Mutations in an antibody Fv directed at a TetR family regulator

The binder covers a helical surface of a TetR family regulatory protein from Erwiniaceae, where acidic and basic side chains lie among hydrophobic patches. Every structure and outcome here reflects a computed prediction of the interface, and none is an experimental measurement.

Target sequence: MKIPDQPAATEKPKGRPRSFDRDKALLKALDLFWRKGFEPASVAELCAAMEINPPSLYSAFGNKAKLFLEAVNYYETKYWKATWLRLDETQDIGEAIEGFFSEAADILLSPSAPCGCMVVLAAINVSAESTDVVRAVSVLRQEGKDLFEKRLVRAVQEKQLPADTNTVALATVLNTLLEGMSIEAKDGATLQSLKLIGQHATRLLHPLTIRN

Starting Fv: VH: QVQLTESGPGLVAPSQSLSITCTVSGFFFIFTEFHWVRQPPGKGLEWLVVIEDDDDKYYNSALKSRLSISKDNSKSQVFLKMNSLQTDDTAMYYCARSLTYLYWGQGTTLTVSS VL: DIELTQSPATLSVTPGDSVSLSCRASQSVDFELHWYQQKSHESPRLLIKYTTVLQSGIPSRFSGSGSGTDFTLSINSVETEDFGMYFCQQSYSKPLTFGGGTKLEIK

Predicted starting complex, target first:
């Protein structure tokens, strides 16, 4: 029986030891959550995708729920923050709404990412026991409606929309349309068809004429 | 629904420092600002400080030299520190979260007394 | 800093009366004016956001109007639960500022 070779005495590289690249690991976790959802993504699968072990995951991120919420925050910042800013900054309400949904189509079908909105898709089937995740997703969805509502109230004040516009209802309709586009993207919608949805979204700003 | 819960020391002697923690449910960072506002007994509301989602900070100019704000995203917590307390710093201290309008916490009472 | 001046400081009314509370800004705050109710020993409660938008769960007897520098909170047919303090708040610029409040009390 051969005696195992002693590890060679090797010079350690100068400088501090590297553990793992936290940002790279977060992006791997984001991709897995985006593809599988929060509940189906196991800690074992997350660790494999992130190329770390479970103790490193818990040490760096706390737990699966906190890891998911950090990934959500990264996703919203990277993919959506600028688009929400342009909704606020664009002077004409028609251009603001059409531009928002046109950019949403580009985001939902980005060739460098899974199709669809990570938040809509990853959090659809979260168990009641995952209270931090349920609460955070509920807040995020409400904030999307609030951002649409703020923009619509401004349009009413600037007389770009009728004074009697139901801004709460319209904000809810626009947010529902945005969430539905995520499902369309997942189902294989083309970029052209999603952008057509954005063009028609501006018609929601003008109530139909009542006959009689 | 966002929930905010403040915790602090309750009673502090003059000249000492205050440290109050706000614990936030559903901590979400994009466009979210966290504010501290105080209300002396029987008086109006006084805005103290804000921390924005990008960590930019704005202070009540009269109190700026005594105030600091920070947050810890991993703990979903926002911190207020206030130095050189005096008896007129006795107030209810509120944490509030906003996109534009404020969602208020329950508040925590600070009494500065010897 | 944008100053918000509320008037009157106190409003004494009988339940069933309709009232209007005023908030005047020292410069335009556009539509970013919000109204809160505060009862004794409680935190402020949002009533109206963005000048005119009624917060979910707030009775329809509350309404808001105005723009720019002049804003009004209206309560149609005051109920006993409506007595307390009312504050306006602007979010147009930092620092955020509040009105001095209007106390609505029973006559």
């Amino acid at each position: 029986m051969k005696i195992p070779d002693q590890p060679a005495a090797t010079e350690k590289p100068k400088g501090r030891p590297r553990s793992f690249d936290r940002d790279k690991a977060l992006l791997k976790a984001l991709d897995l959550f985006w593809r599988k959802g929060f509940e189906p993504a196991s800690v074992a699968e997350l660790c494999a995708a992130m190329e770390i072990n479970p103790p490193s995951l818990y040490s760096a991120f706390g737990n699966k729920a906190k890891l998911f919420l950090e990934a959500v925050n990264y996703y919203e910042t990277k993919y959506w923050k600028a688009t929400w800013l342009r909704l606020d900054e664009t002077q004409d309400i028609g251009e603001a709404i059409e531009g928002f949904f046109s950019e949403a189509a580009d985001i939902l079908l980005s060739p460098s990412a899974p199709c669809g909105c990570m938040v809509v898709l990853a959090a659809i089937n979260v168990s009641a026991e995952s209270t931090d995740v349920v609460r955070a997703v509920s807040v995020l969805r409400q904030e999307g409606k609030d951002l649409f509502e703020k923009r619509l109230v401004r349009a009413v004040q600037e007389k770009q929309l009728p004074a009697d516009t139901n801004t709460v209802a319209l904000a809810t309709v626009l947010n529902t349309l945005l969430e539905g586009m995520s499902i369309e993207a997942k189902d294989g919608a083309t970029l052209q068809s999603l952008k057509l949805i954005g063009q028609h979204a501006t018609r929601l700003l003008h109530p139909l004429t009542i006959r009689n | 629904q966002v929930q905010l819960t403040e915790s602090g020391p309750g009673l502090v002697a003059p000249s000492q420092s205050l440290s109050i923690t706000c614990t936030v449910s559903g901590f979400f960072f994009i466009f979210t600002e966290f504010h501290w506002v105080r209300q002396p007994p029987g008086k109006g509301l006084e805005w103290l400080v804000v921390i924005e989602d990008d960590d930019d900070k704005y202070y009540n100019s009269a109190l700026k030299s005594r105030l600091s704000i920070s947050k810890d995203n991993s703990k979903s917590q926002v911190f207020l520190k206030m130095n050189s307390l005096q008896t007129d710093d006795t107030a209810m201290y509120y944490c509030a979260r906003s996109l534009t309008y404020l969602y208020w916490g329950q508040g925590t009472t600070l009494t500065v007394s010897s | 800093d944008i100053e918000l001046t509320q008037s009157p400081a106190t409003l004494s009314v009988t339940p069933g009366d309709s009232v209007s509370l005023s908030c005047r800004a020292s410069q335009s705050v556009d539509f970013e004016l919000h109204w809160y109710q505060q009862k004794s020993h409680e935190s402020p409660r949002l009533l109206i956001k963005y000048t005119t938008v009624l917060q979910s769960g707030i009775p329809s007897r509350f309404s808001g109007s105005g723009s720019g520098t002049d804003f009004t909170l209206s309560i149609n047919s005051v109920e006993t639960e409506d007595f307390g303090m009312y504050f306006c708040q602007q979010s147009y610029s930092k620092p955020l500022t509040f009105g001095g409040g209007t106390k609505l009390e029973i006559k």

Numbering is sequential along each chain and follows no antibody scheme. Binder residues are marked heavy or light, and unmarked residues belong to the target. Each step is compared with the running best, initially the starting Fv.

Step 1. Isoleucine in place of heavy Leu99, arginine in place of heavy Thr100, asparagine in place of light Thr52 and glycine in place of light Ser91 give a much lower predicted affinity. In CDR-H3, heavy Ile99 keeps Glu143 but loses Asp146 and Leu147. Heavy Arg100 brings a positive charge close to Lys150, a plausible source of repulsion. Neither new light residue makes steady contact.

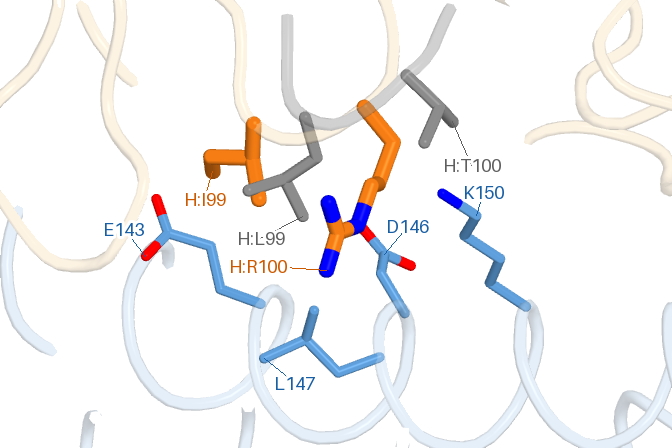
Heavy Leu99 to isoleucine and Thr100 to arginine near Glu143, Asp146, Leu147 and Lys150, with old side chains gray, new ones orange and target residues blue. The close-ups each come from a single predicted structure, whose polar contacts are dashed; the text goes by what most predictions agree on, which may be fewer bonds.

Step 2. With tyrosine in place of heavy Ile30, arginine in place of heavy Leu99, tryptophan in place of light Phe31 and phenylalanine in place of light Tyr50, the design ranks far lower. The binder shifts, and heavy Tyr30 trades Glu76 and Lys81 for Asn73. Heavy Arg99 only grazes Glu143 and Leu147, light Trp31 loses Lys150, and light Phe50 retains the tyrosine's contacts. The larger side chains may fit the original orientation poorly.

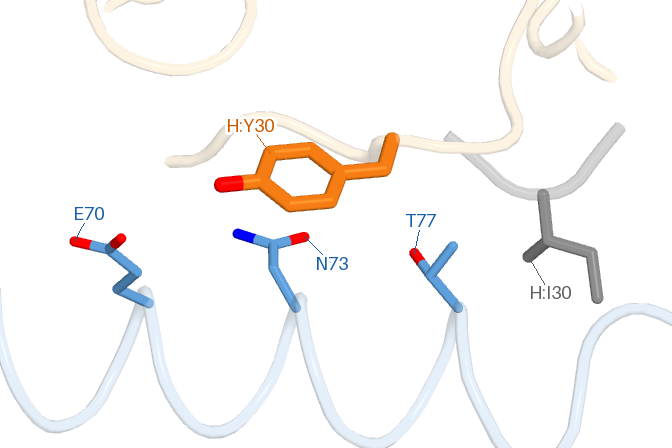
Heavy Ile30 to tyrosine near Glu70, Asn73 and Thr77, with the old binder superimposed on the new pose.

Step 3. Aspartate in place of heavy Glu52 and glutamine in place of heavy Tyr101 are predicted to be beneficial, and this design becomes the running best. Neither new residue holds a target contact, so any effect is probably indirect. Nearby, heavy Asp54 gains a salt bridge to Lys81, heavy Ile30 a backbone hydrogen bond to Asn73, and heavy Thr100 contact with Asp146.

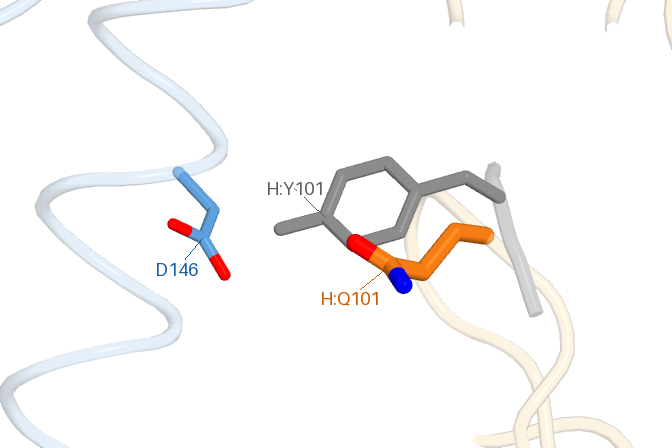
Heavy Tyr101 to glutamine, shown with Asp146.

Step 4. The mutations are serine in place of heavy Phe29, arginine in place of heavy Phe31, tyrosine in place of heavy Asp53 and tyrosine in place of heavy Gln101. Predicted affinity is higher, and all are carried forward. In CDR-H1, heavy Ser29 hydrogen-bonds to Glu143, while heavy Phe27 takes over Ala136 and Leu140 from the departed ring. Heavy Arg31 exchanges packing against Lys81, Trp84 and Leu85 for salt bridges to Glu76 and Glu143. Heavy Tyr53 gives up a Lys81 salt bridge to rest against Asn73, and the restored heavy Tyr101 just brushes Asp146. The loop appears better matched to the acidic patch, though no single mutation can be credited.

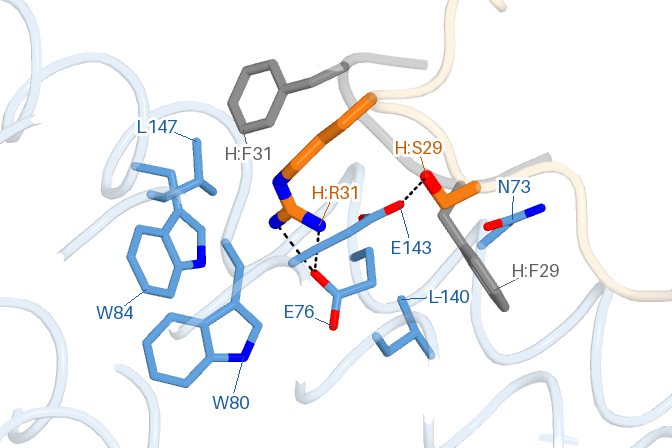
Heavy Phe31 to arginine and Phe29 to serine, with Asn73, Glu76, Trp84, Leu140 and Glu143.

Step 5. A design with glutamine in place of heavy Phe28, tyrosine in place of heavy Arg31, methionine in place of heavy Tyr101 and histidine in place of light Lys49 is predicted to bind worse. Heavy Tyr31 hydrogen-bonds to Glu76 and lies against Lys81 and Trp84, but the arginine's salt bridges are gone. Light His49 likewise reduces salt bridges with Asp146 and Glu149 to a hydrogen bond with Glu149. Heavy Gln28 preserves a backbone bond to Asn73, and heavy Met101 makes no steady contact. Lost charge pairing is a possible cause.

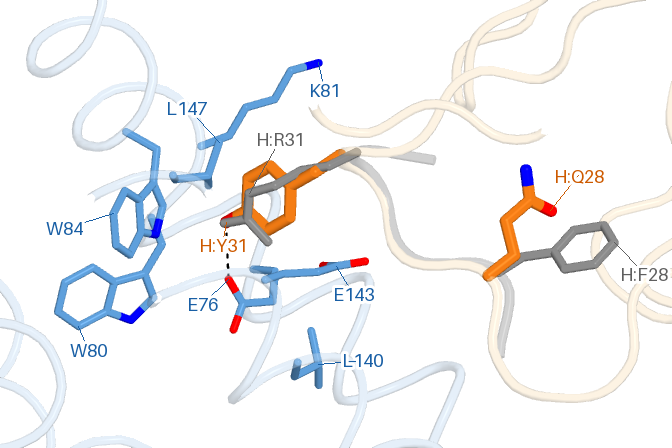
Heavy Arg31 to tyrosine and Phe28 to glutamine, with Glu76, Lys81, Trp84 and Glu143.

Step 6. Threonine in place of heavy Ser29 and glutamine in place of heavy Arg97 are predicted to be neutral, leaving the running best unchanged. Heavy Thr29 keeps the hydrogen bond to Glu143 and adds packing against it and Leu140. Heavy Gln97 loses a salt bridge to Glu143, which may be dispensable while heavy Arg31 also pairs with that glutamate.

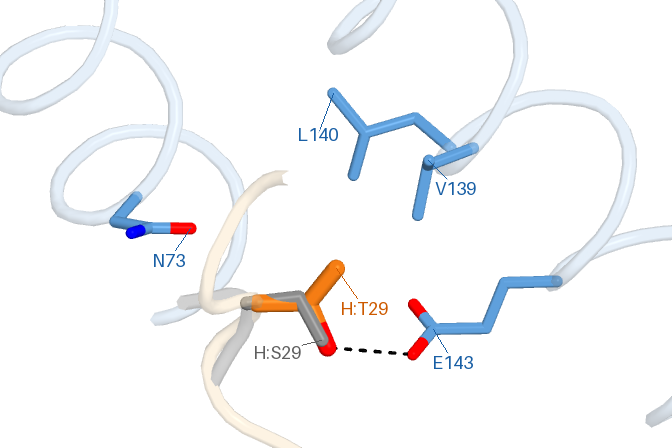
Heavy Ser29 to threonine beside Leu140 and Glu143.

Step 7. With leucine in place of heavy Phe27, tyrosine in place of light Phe31, leucine in place of light Tyr50 and lysine in place of light Thr52, the design ranks about level and is not kept. Heavy Leu27 loses Asn73 but still covers Leu69, Ala136 and Leu140. Light Tyr31 loses Lys150, light Leu50 forgoes a hydrogen bond to Asp146 but lies against Lys150 and Val153, and light Lys52 makes only glancing contact. Most hydrophobic packing survives, which may explain the tolerance.

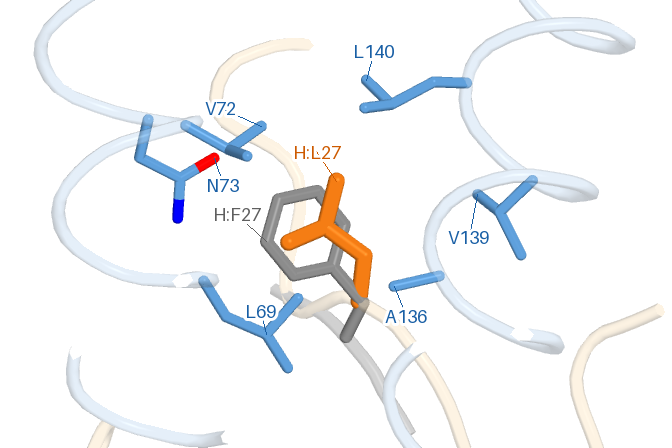
Heavy Phe27 to leucine among Leu69, Asn73, Ala136 and Leu140.

Step 8. Serine in place of heavy Thr32 and glutamine in place of heavy Tyr53 lower the predicted affinity. Heavy position 32 only skims Glu143 with either side chain. The clearer change is in CDR-H2, where heavy Gln53 leaves Asn73 and scarcely reaches Lys81, suggesting that the ring provides useful packing.

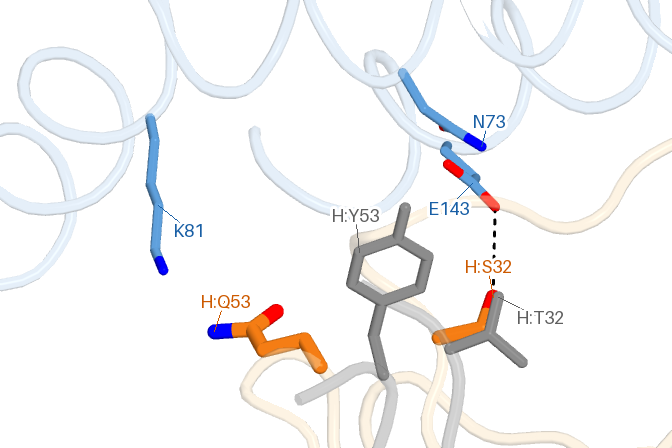
Heavy Tyr53 to glutamine and Thr32 to serine, with Asn73, Lys81 and Glu143.

Step 9. Alanine in place of heavy Ser29, together with leucine in place of heavy Asp54, is predicted to be strongly deleterious. The complex cannot be modelled with confidence, so the new contacts are unknown. Alanine lacks the hydroxyl that bonded to Glu143 and leucine lacks the charge that paired with Lys81, and either loss could contribute.

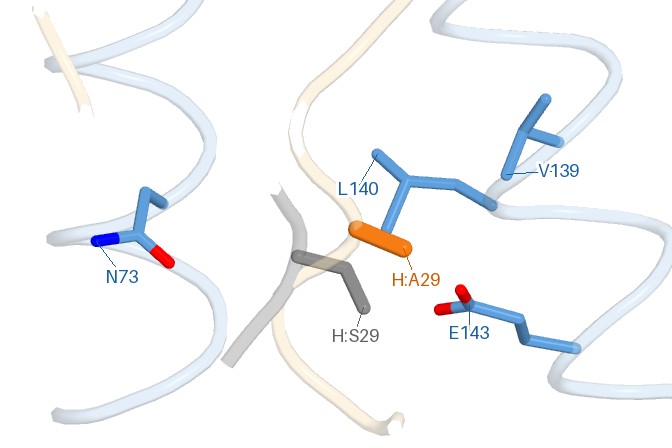
Heavy Ser29 to alanine, with Asn73, Leu140 and Glu143.

Step 10. Given lysine in place of heavy Phe27, tyrosine in place of heavy Arg31, leucine in place of light Phe31 and histidine in place of light Lys49, the Fv is predicted to bind far more weakly. Heavy Lys27 retains only Leu69 of its hydrophobic patch, and light Leu31 abandons Lys150, Val153, Arg154 and Gln157 for Val156. The salt bridges of heavy Arg31 and light Lys49 again disappear, as does that between light Glu32 and Lys150. The binder moves, consistent with weakened anchoring of both chains.

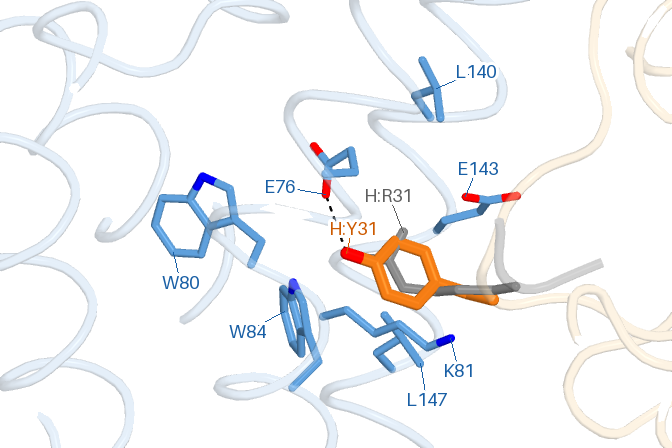
Heavy Arg31 to tyrosine, with Glu76, Trp84, Glu143 and Leu147.

Step 11. Isoleucine in place of heavy Arg31 and lysine in place of light Val53 rank far lower. No reliable binding orientation emerges, so contacts cannot explain the result. Isoleucine cannot pair with Glu76 or Glu143, and the lysine adds charge where valine only grazed Glu149, Val153 and Thr167.

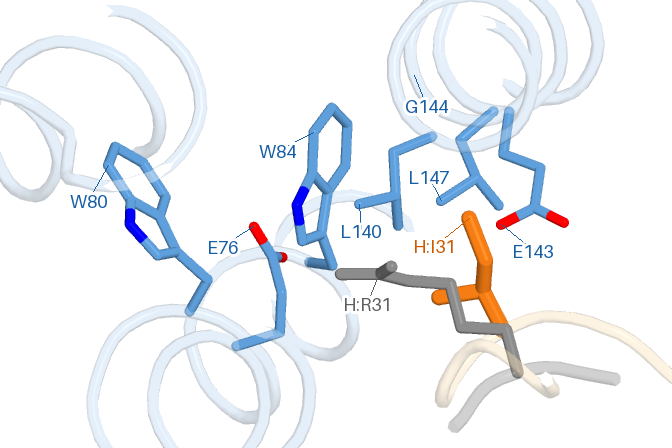
Heavy Arg31 to isoleucine, with Glu76, Trp84, Glu143 and Leu147.

Step 12. With threonine in place of heavy Gly26 and glutamate in place of heavy Asp54, the design is predicted to bind more tightly and becomes the running best. Heavy Thr26 settles against Arg135 and Val139, where glycine made no steady contact. Heavy Glu54 maintains the Lys81 salt bridge, while heavy Leu99 loses Asp146. The added packing is a plausible source of the gain.

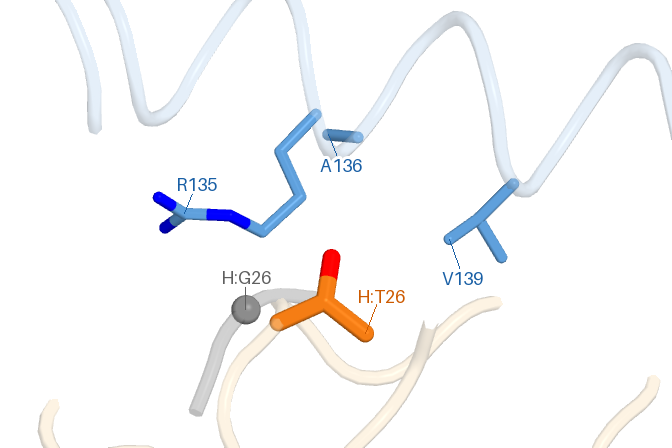
Heavy Gly26 to threonine beside Arg135, Ala136 and Val139.

Step 13. Glycine in place of heavy Thr26 and asparagine in place of light Tyr92 are predicted to be deleterious. The reversion removes the contacts with Arg135 and Val139, whereas light position 92 has no steady contact before or after. This supports a role for the threonine, although the light mutation could act indirectly.

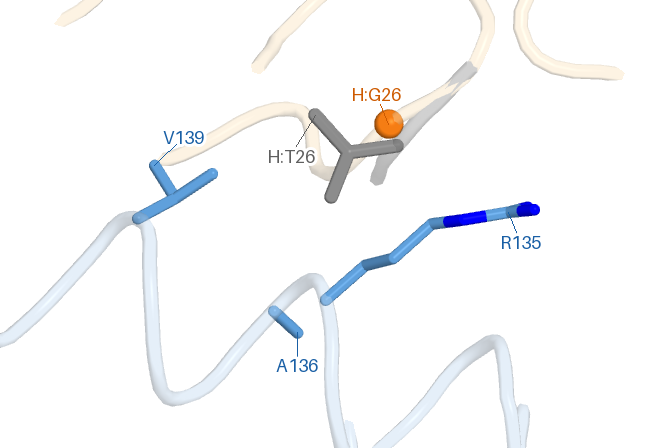
Heavy Thr26 to glycine beside Arg135, Ala136 and Val139.

Step 14. Phenylalanine in place of heavy Arg31 and isoleucine in place of heavy Leu99 leave predicted affinity essentially unchanged, and the running best stands. Heavy Ile99 touches Glu143 as leucine did. The salt bridges of heavy Arg31 and heavy Arg97 are lost, but the ring nestles against Lys81, Trp84, Glu143 and Leu147. Packing can apparently substitute for charge here, so the lost arginine alone need not explain steps 5, 10 and 11.

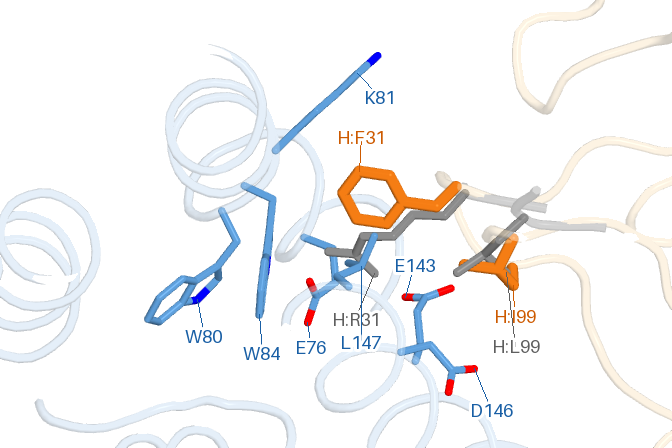
Heavy Arg31 to phenylalanine and Leu99 to isoleucine, with Glu76, Lys81, Trp84, Glu143 and Leu147.

Step 15. For tyrosine in place of heavy Ser29 and glutamate in place of light Tyr50, predicted affinity is much lower. Heavy Tyr29 lies against Leu140 without bonding to Glu143, and heavy Thr26 loses Val139. Light Glu50 keeps Lys150 and gains a backbone hydrogen bond to Gln157, but both it and light Phe31 lose Val153. Light Asp30 also approaches the like charge of Glu158. Disturbance on either chain could be responsible.

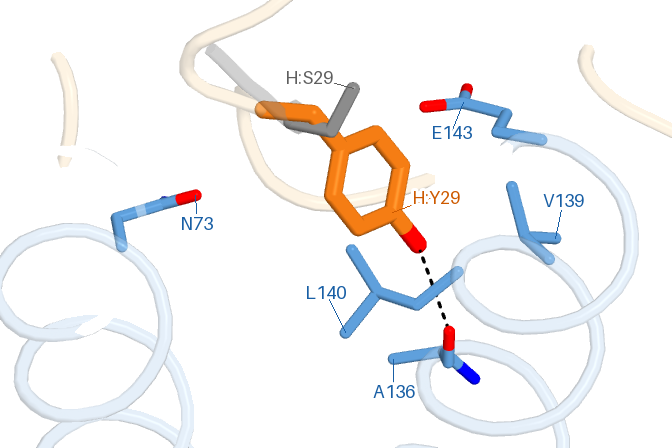
Heavy Ser29 to tyrosine, with Val139, Leu140 and Glu143.

Step 16. Threonine in place of heavy Ser29 and isoleucine in place of heavy Leu99 are predicted to be neutral and are not retained. As in step 6, threonine preserves the Glu143 hydrogen bond and reaches Leu140. Heavy Ile99 stays against Glu143, and its tolerance here suggests that the other mutations mattered more in step 1.

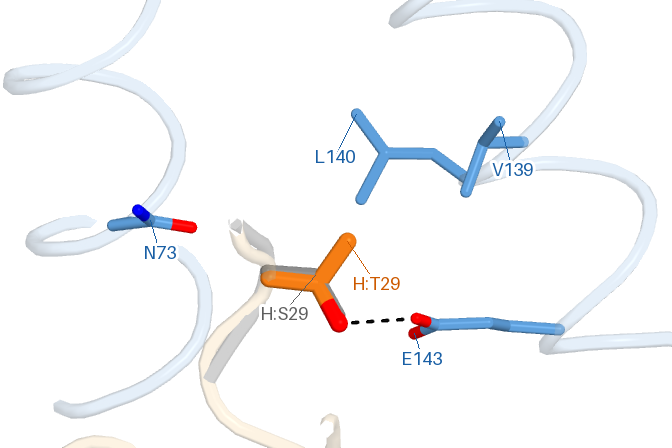
Heavy Ser29 to threonine, with Val139, Leu140 and Glu143.

Step 17. With proline in place of heavy Ser29 and phenylalanine in place of light Tyr50, the Fv is predicted to bind much worse. Light Phe50 still covers Lys150 and Val153, but heavy Pro29 loses the Glu143 hydrogen bond. The binder shifts, separating heavy Thr26 from Val139 and breaking the bonds of heavy Tyr53 to Asn73 and heavy Arg97 to Glu143. Proline, which lacks a hydroxyl and constrains the backbone, is the likelier cause.

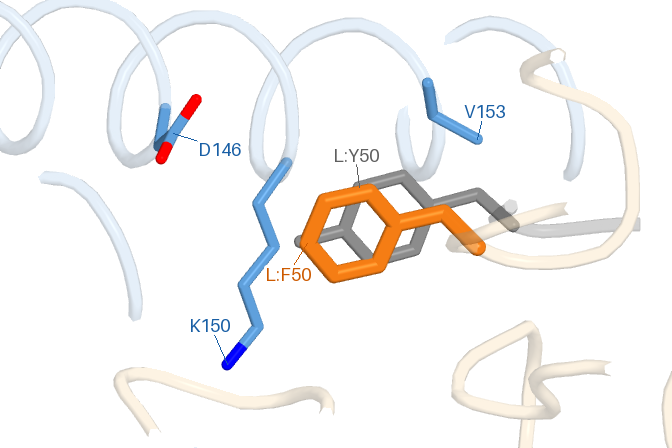
Light Tyr50 to phenylalanine, with Asp146, Lys150 and Val153.

The best design overall is that of step 12, which ranks far higher than the start and has a confidently predicted interface. Its new residues are heavy Thr26, Ser29, Arg31, Asp52, Tyr53 and Glu54, and its light chain is unchanged.

Final Fv: VH: QVQLTESGPGLVAPSQSLSITCTVSTFFSIRTEFHWVRQPPGKGLEWLVVIDYEDDKYYNSALKSRLSISKDNSKSQVFLKMNSLQTDDTAMYYCARSLTYLYWGQGTTLTVSS VL: DIELTQSPATLSVTPGDSVSLSCRASQSVDFELHWYQQKSHESPRLLIKYTTVLQSGIPSRFSGSGSGTDFTLSINSVETEDFGMYFCQQSYSKPLTFGGGTKLEIK

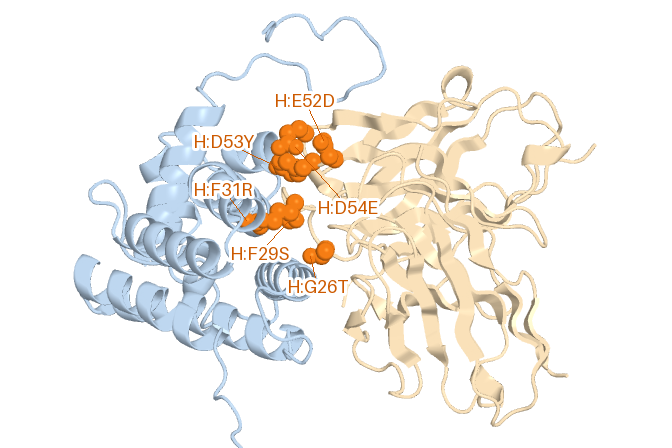
The final complex, with the target pale blue, the binder pale orange and side chains that differ from the start as orange spheres.

The predictions favor a CDR-H1 that matches both the hydrophobic and acidic parts of this surface. That means threonine at heavy 26 against Arg135 and Val139, phenylalanine or leucine at heavy 27 over Leu69, Ala136 and Leu140, and serine or threonine at heavy 29 to hydrogen-bond with Glu143. Heavy 31 accepts arginine to pair with Glu76 and Glu143, or phenylalanine to reach Trp84 and Leu147. In CDR-H2, the favored choices are tyrosine at heavy 53 against Asn73 and an acid at heavy 54 facing Lys81. The higher-ranking designs also keep an aromatic residue at light 31 and tyrosine or leucine at light 50 around Val153, with light Glu32 paired to Lys150 and light Lys49 to Glu149.

The predictions disfavor designs that remove the small hydroxyl side chain at heavy 29, put arginine at heavy 100 beside Lys150, or introduce charge at the packing positions heavy 27, heavy 99 and light 50. Because every step combines mutations, these preferences for individual positions remain inferences.